# Fitting a minibinder to a YARHG domain-containing protein

How can a binder cover greasy side chains when charged ones lie right beside them? This site, on a YARHG domain-containing protein from a Gammaproteobacteria bacterium, mixes aromatic and aliphatic residues with acidic ones, mostly along helices. Every structure and binding effect here is computed, and no binder has been made or tested.

Target sequence: MNIPISVSECEQIGRFHYLLASGHYNGDGQMTAVEKKEFFIDARHWFERAYVYGGSDFSRRYTKICEEHIAELNKKCRPAPALYAVQTNA

Starting sequence of the 71-residue minibinder: QKTALEEAIDVVRIIKSRLKALKDDDDEDAKAEKKQLRKDLRQIKRFIRSLAERGGGDVSEDILDFVRRVL

Modelled complex:
């Protein structure tokens, strides 16, 4: 019978990916937006498991923070909507 | 004071320990966790290898041997 992964282990893995994605370890100039996004996705996964598995409020907050980073990076990885075509009076 | 390489190695140890603990567990949640752990391991191995190749002039032989074993 194998023991479920601990909250602490989940958070350690998540924290590492979060700090890697943030440029903490290797600086911002070495990663593309796609690479940062992948690392935030992995961080989010582990923080989400720590919250779901063990009820960690710390990890719930960081799950949301990772989601915000991912959403921001998705804008950089996709063409922006045609904002100049906003027709407030047209 | 830990370096990025030292922190990465610590996380690799956690991942390998969890993969070992899940070796006999084929439950759906365990299978998904193993898949994620293997993905994370590949990503961290690539990061460590990049550090060793680009700026690891003072990287110890033990760390280089660890990178070789993990790959």
């Amino acid at each position: 019978m194998n023991i479920p992964i601990s909250v602490s282990e989940c958070e350690q893995i998540g924290r590492f990916h979060y700090l890697l994605a943030s440029g903490h370890y290797n600086g911002d100039g070495q990663m593309t937006a796609v690479e940062k996004k992948e690392f935030f996705i992995d961080a989010r996964h582990w923080f989400e498991r720590a919250y779901v598995y063990g009820g960690s409020d710390f990890s719930r907050r960081y799950t949301k923070i990772c989601e915000e980073h991912i959403a921001e990076l998705n804008k950089k990885c996709r063409p922006a909507p045609a904002l100049y075509a906003v027709q407030t009076n047209a | 004071q830990k370096t990025a390489l030292e922190e990465a190695i610590d996380v690799v140890r956690i991942i390998k320990s969890r993969l070992k603990a899940l070796k006999d567990d084929d439950d759906e949640d365990a299978k998904a966790e193993k898949k994620q752990l293997r993905k994370d391991l590949r990503q961290i191995k690539r990061f460590i290898r990049s550090l060793a190749e680009r700026g690891g002039g003072d990287v110890s032989e033990d760390i280089l041997d660890f990178v070789r074993r993990v790959l």

Edited positions always belong to the binder. Each mutant is compared with the parent sequence, the best design up to that point.

## Mutant 1

The edits are E to L at position 33 and V to K at position 59. E33, in helix 2, lies against target W46 and pairs with target R49; V59 is in a loop off the interface. Does binding survive intact?

Prediction: Yes, and it improves, so this becomes the parent sequence. L33 trades the salt bridge for contact with target P4, I5, W46 and R49, while K59 stays clear. Covering nonpolar surface probably helps, though neither edit is isolated.

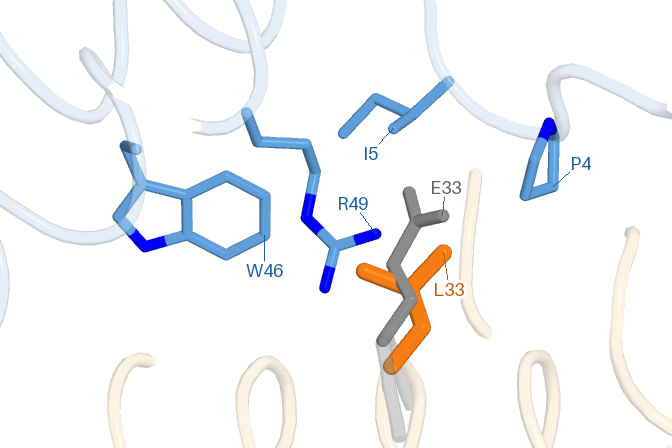
E to L at position 33 near target P4, I5, W46 and R49, with the old side chain gray, the new one orange and target residues blue. Here and below, any dashes link polar atoms that lie close in one sampled model; some don't hold up in repeat predictions, and the text doesn't count them.

## Mutant 2

E7, in helix 1, pairs with target R15, touches F16 and hydrogen-bonds to Y25. Does E to D at position 7 compromise binding?

Prediction: No, binding is about the same, and the parent stays. The shorter D7 keeps target F16 and Y25 but loses the salt bridge, which therefore seems dispensable.

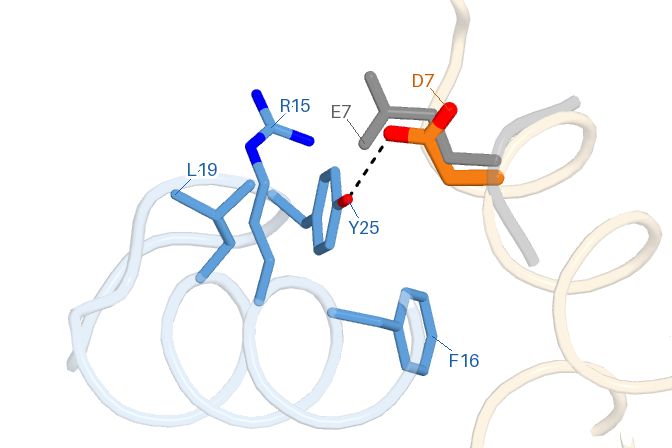
E to D at position 7 near target R15, F16 and Y25.

## Mutant 3

A32, in helix 2, makes no steady target contact. True or false: with A to E at position 32, the binder no longer binds as well as its parent?

Prediction: False; it binds about as well, and the parent stays. E32 also misses the target, so its charge probably faces solvent.

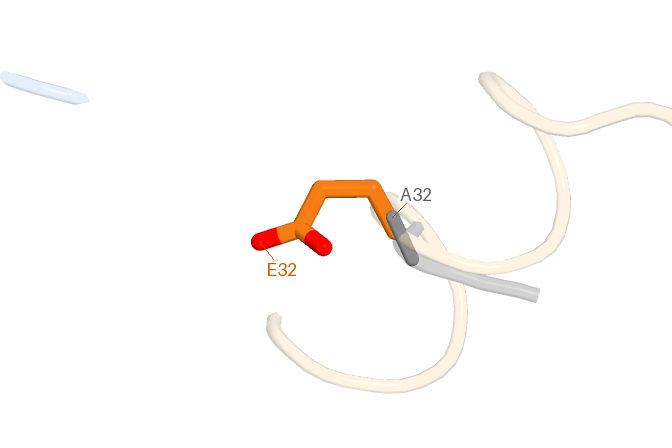
A to E at position 32, with no target residue close enough to draw.

## Mutant 4

The edits are R to K at position 18, Q to I at position 43 and L to M at position 51. R18 meets target P4, I5 and E9, Q43 touches target F39, and L51 has no steady partner. Which way, if any, does binding move?

Prediction: Downward, so the edits are dropped. K18 keeps the salt bridge to target E9 but not the hydrogen bond to the P4 backbone, and binder E7 loses its bond to target Y25. I43 and M51 match their predecessors' contacts, and no single cause stands out.

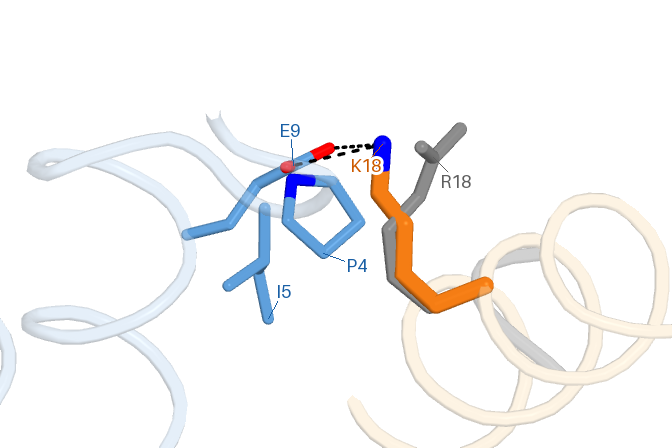
R to K at position 18 near target P4, I5 and E9.

## Mutant 5

K2 sits in a loop away from the target, and Q43 rests on target F39. Do K to R at position 2 and Q to H at position 43 leave binding intact?

Prediction: Yes, essentially untouched; the parent stays. H43 hydrogen-bonds to target D42, R2 grazes target Y25, and binder R46 pairs with target E38. Binder E7 loses its polar links, perhaps offsetting these gains.

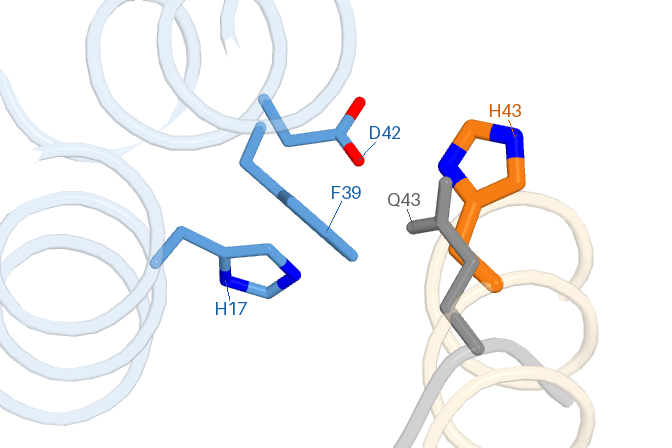
Q to H at position 43 near target H17, F39 and D42.

## Mutant 6

L33 covers target P4, I5, W46 and R49. Q36 hydrogen-bonds to target D42 and lies along H45 and W46. What consequence do L to W at position 33 and Q to T at position 36 have?

Prediction: Binding becomes weaker, and both are dropped. W33 exchanges target P4 and I5 for I3, while T36 only brushes target W46 and R49. Threonine seems too short to replace glutamine, and tryptophan may be too bulky.

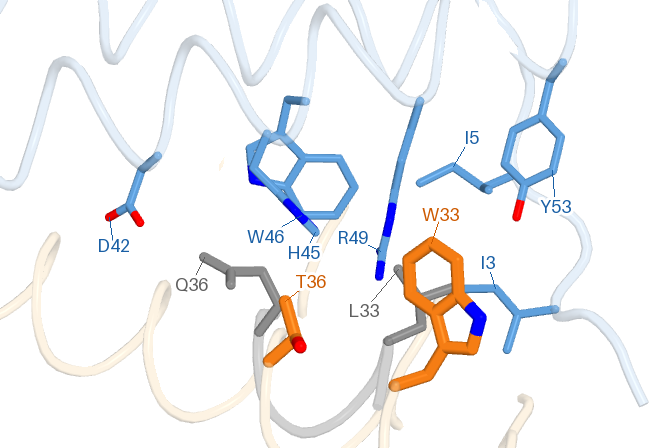
L to W at position 33 and Q to T at position 36 near target I3, I5, D42, H45, W46 and R49.

## Mutant 7

In helix 1, A8 touches target F16, and I14 lies against target E9, Q12 and I13. Does binding survive A to K at position 8 and I to E at position 14?

Prediction: No, it weakens greatly, and the parent stays. The mutant cannot be placed reliably on the target. Both edits put charge into nonpolar contacts, and E14 might also repel target E9.

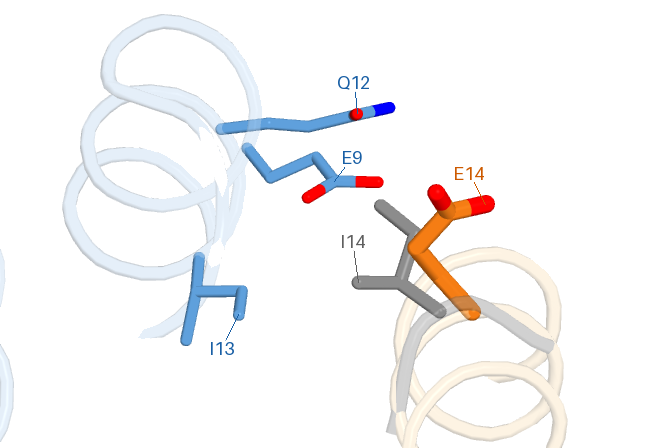
I to E at position 14 near target E9, Q12 and I13.

## Mutant 8

The edits are L to M at position 33, L to E at position 37 and D to Y at position 40. Both leucines touch target W46; D40 hydrogen-bonds to it, close to target H17 and D42. Is binding compromised?

Prediction: Yes, severely, so all are dropped. No dependable binding arrangement emerges. A new charge against target W46 or crowding by Y40 could be responsible.

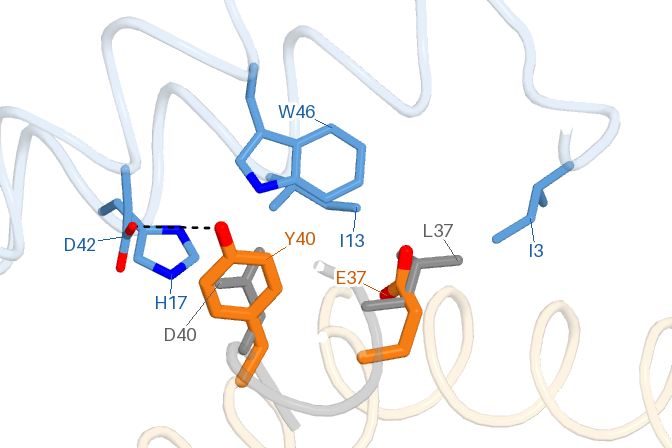
D to Y at position 40 and L to E at position 37 near target H17, D42 and W46.

## Mutant 9

The edits are A to P at position 8, V to A at position 11 and I to Y at position 15. A8 touches target F16, V11 touches target I13 and F16, and I15 grazes I13. True or false: the mutant binds less well than its parent?

Prediction: True, and the parent stays. Y15 hydrogen-bonds to target H17, but P8 loses target F16 and A11 loses I13. The binder shifts, gaining helix 2 contacts while helix 1 loosens from target Y25. Proline may distort that helix.

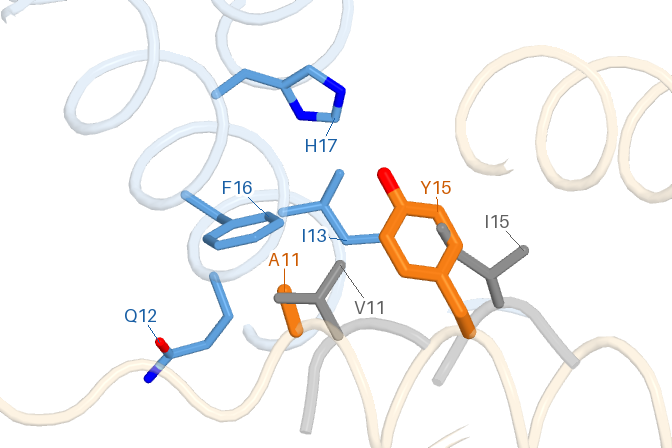
V to A at position 11 and I to Y at position 15 near target I13, F16 and H17.

## Mutant 10

The edits are L to A at position 33, Q to H at position 43 and F to W at position 47. L33 covers target P4, I5, W46 and R49; Q43 touches target F39; F47 meets target F16, L20 and Y25. Which way, if any, does binding move?

Prediction: Upward, making this the parent sequence. W47 lies against target L20 and F39, and H43 touches F39 while hydrogen-bonding to D42. A33 only skims leucine's former partners, but binder L37 reaches target I5 and binder D29 reaches target Y53. The larger rings may fit better, though the edits share the credit.

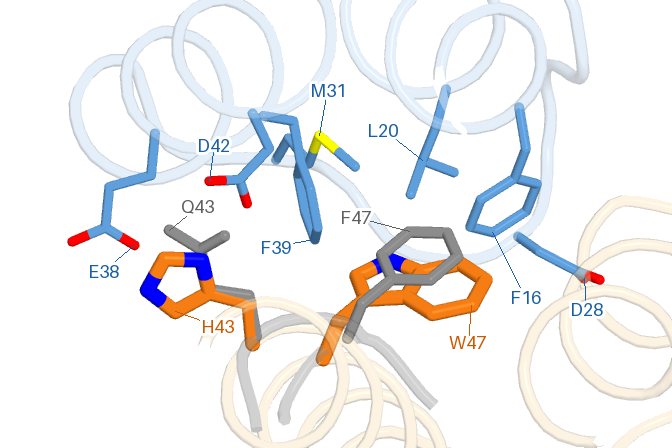
F to W at position 47 and Q to H at position 43 near target L20, F39 and D42, with the old binder laid onto the new pose.

## Mutant 11

E7 now touches target F16 and Y25 without a hydrogen bond. Does E to D at position 7 leave binding intact?

Prediction: Yes, essentially unchanged; the parent stays. D7 hydrogen-bonds to target Y25, while binder H43 leaves target F39. Either acid seems to serve here.

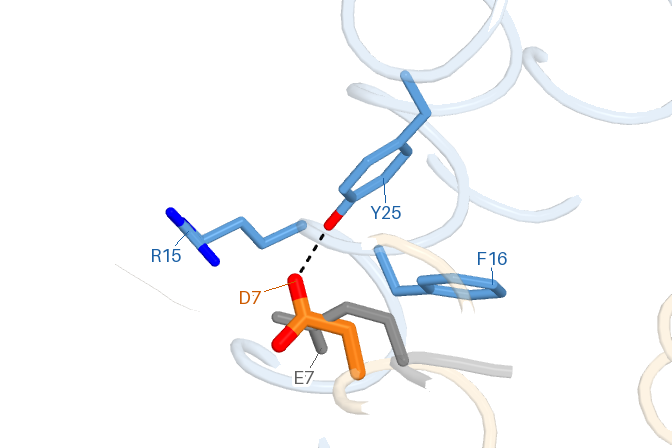
E to D at position 7 near target R15, F16 and Y25.

## Mutant 12

R18, in helix 1, lies on target I5 and forms a salt bridge with E9. What consequence does R to Y at position 18 have?

Prediction: Binding becomes much weaker, and the edit is dropped. Y18 touches target I3, P4 and I5 but cannot form the salt bridge, and binder L37 and D29 lose contacts. A bulky ring apparently cannot replace this flexible cation.

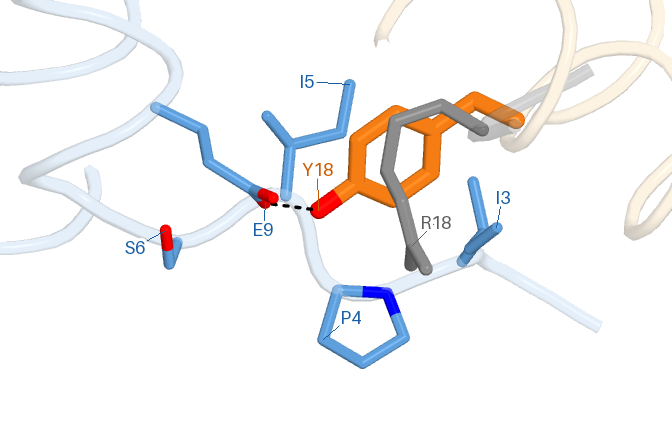
R to Y at position 18 near target I3, P4, I5 and E9.

## Mutant 13

The edits are A to G at position 8, A to L at position 33 and W to F at position 47. A8 touches target F16, A33 skims the surface around target P4 and W46, and W47 meets target L20 and F39. Does binding survive intact?

Prediction: No, it weakens, and the parent stays. L33 makes fuller contact and F47 adds target M31, but G8 scarcely reaches target F16, and binder D29, L37 and H43 lose contacts. Glycine may loosen helix 1, or the two reversions may undo a better fit.

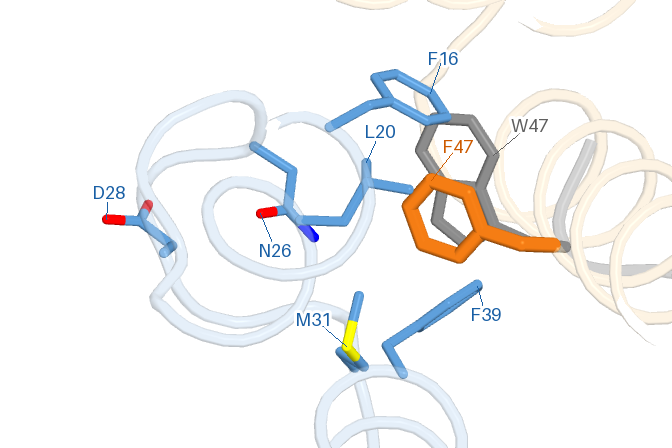
W to F at position 47 near target F16, L20, M31 and F39.

## Mutant 14

The edits are L to K at position 37, D to E at position 40 and R to I at position 46. L37 touches target I5 and W46, D40 sits among target H17, D42 and W46, and R46 pairs with target E38. Is binding compromised?

Prediction: Yes, badly; none is kept. The modelled placement is unreliable. Charging a nonpolar contact, lengthening an acid beside target D42 and removing a salt bridge could each contribute.

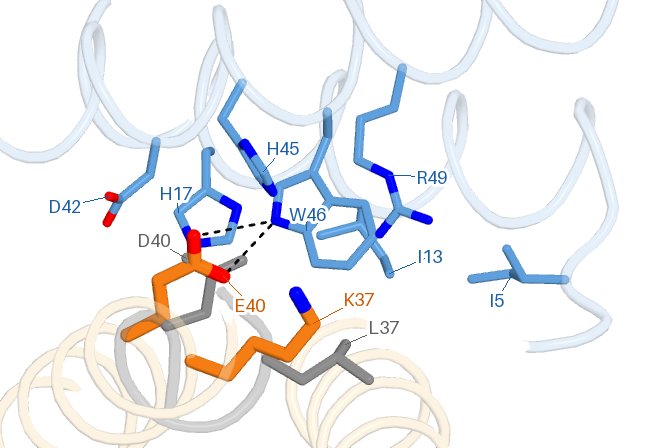
D to E at position 40 and L to K at position 37 near target I5, H17, D42 and W46.

## Mutant 15

K39 forms a salt bridge with target D42, and D40 lies near that acid, touching H17 and hydrogen-bonding to W46. True or false: with K to R at position 39 and D to E at position 40, the mutant binds less well than its parent?

Prediction: True, much less well, and the parent stays. The salt bridge and hydrogen bond persist, but E40 loses target H17, and binder E7 and D29 lose contacts. The longer acid may fit poorly beside target D42, although R39 is not cleared of blame.

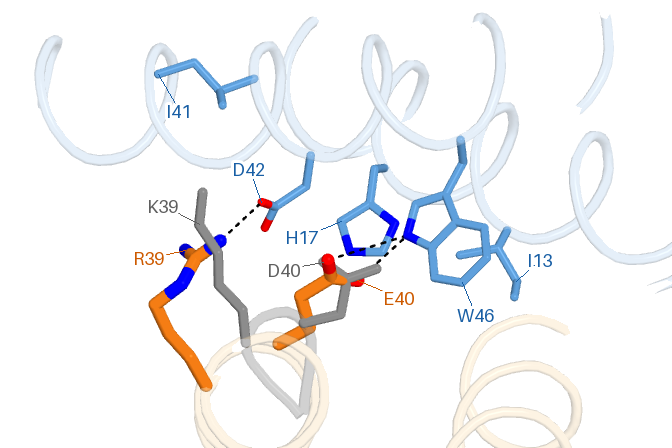
D to E at position 40 and K to R at position 39 near target H17, D42 and W46.

## Mutant 16

L51, in helix 2, makes no steady target contact. With L to N at position 51, which way, if any, does binding move?

Prediction: Sharply downward, so the edit is dropped. N51 has no steady partner either, and the contacts do not explain the loss. Leucine may support the binder's own fold, and asparagine is a poor helix former.

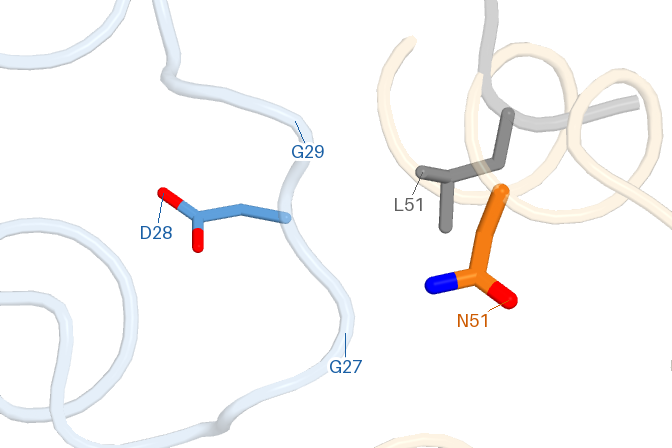
L to N at position 51 near target G27, D28 and G29.

## Mutant 17

D40, in helix 2, touches target H17 and D42 and hydrogen-bonds to W46. Does D to S at position 40 leave binding intact?

Prediction: Yes, and it improves, giving a new parent sequence. S40 keeps the hydrogen bond without placing negative charge beside target D42. Binder I15, A33 and H43 gain contacts, though D29 loses target R49 and Y53. Since glutamate and tyrosine appear only in poorer mutants, this spot seems to suit a small, neutral group.

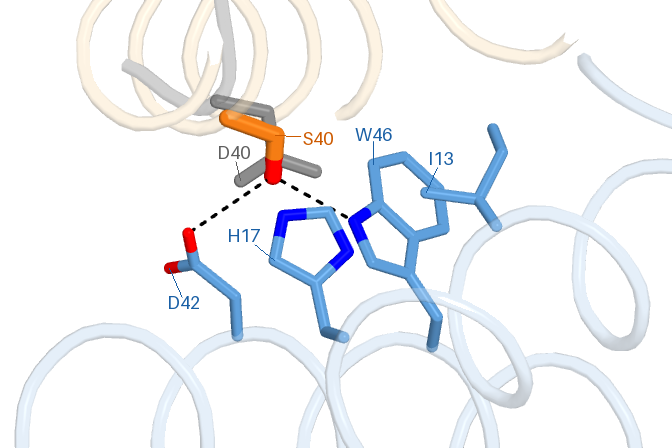
D to S at position 40 near target H17, D42 and W46.

## Mutant 18

The edits are E to D at position 7, I to L at position 14 and I to V at position 44. E7 touches target F16 and Y25, I14 touches target E9, Q12 and I13, and I44 touches target F16 and H17. What consequence do they have?

Prediction: Binding is about unchanged, and the parent stays. D7 hydrogen-bonds to target Y25, L14 keeps the same partners, and V44 gives up target H17. These conservative edits probably preserve the chemistry that matters.

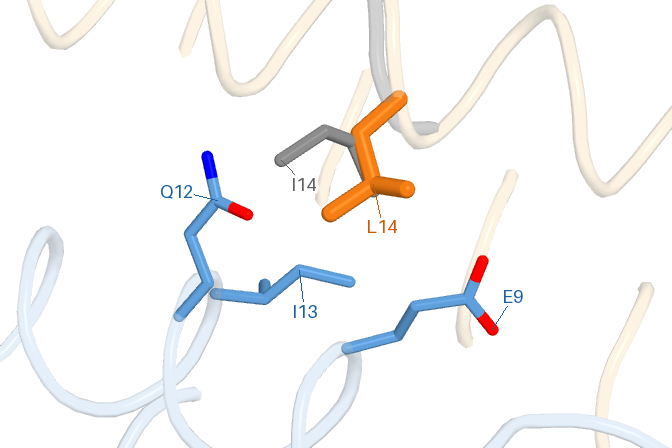
I to L at position 14 near target E9, Q12 and I13.

## What this target wants

The best design is mutant 17, predicted to bind far better than the start through a confidently modelled interface. It carries A33, S40, H43, W47 and K59.

Final sequence: QKTALEEAIDVVRIIKSRLKALKDDDDEDAKAAKKQLRKSLRHIKRWIRSLAERGGGDKSEDILDFVRRVL

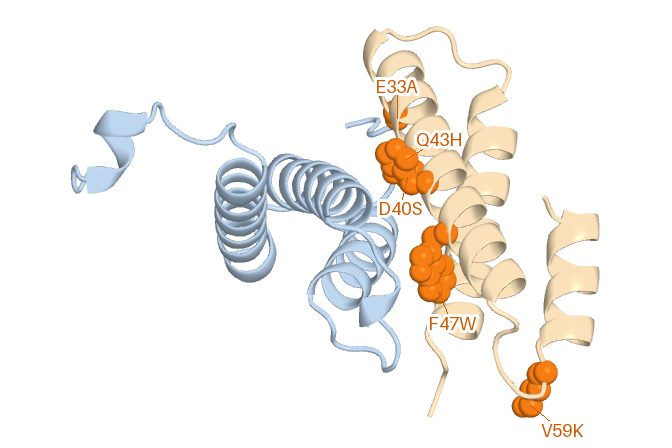
The final complex, with the target pale blue, the binder pale orange and side chains that differ from the start as orange spheres.

Along helix 1, the predictions favor nonpolar side chains at binder positions 8, 11 and 14, covering target I13 and F16, and arginine at 18, facing target E9. Position 7 accepts either acid.

Along helix 2, they most clearly favor serine at 40, hydrogen-bonded to target W46. The best design flanks that same tryptophan with binder Q36 and L37, and sets an aliphatic residue at 44 against target F16. Alanine at 33, histidine at 43 and tryptophan at 47 are favored as a group, the rings meeting target D42, F39 and L20. Leucine at 51 is worth keeping despite having no steady target contact.

The predictions argue against tyrosine at 18, asparagine at 51, and acidic or bulky residues at 40. Less certainly, because those edits come in combinations, they also disfavor charges at 8, 14 and 37, and proline or glycine at 8.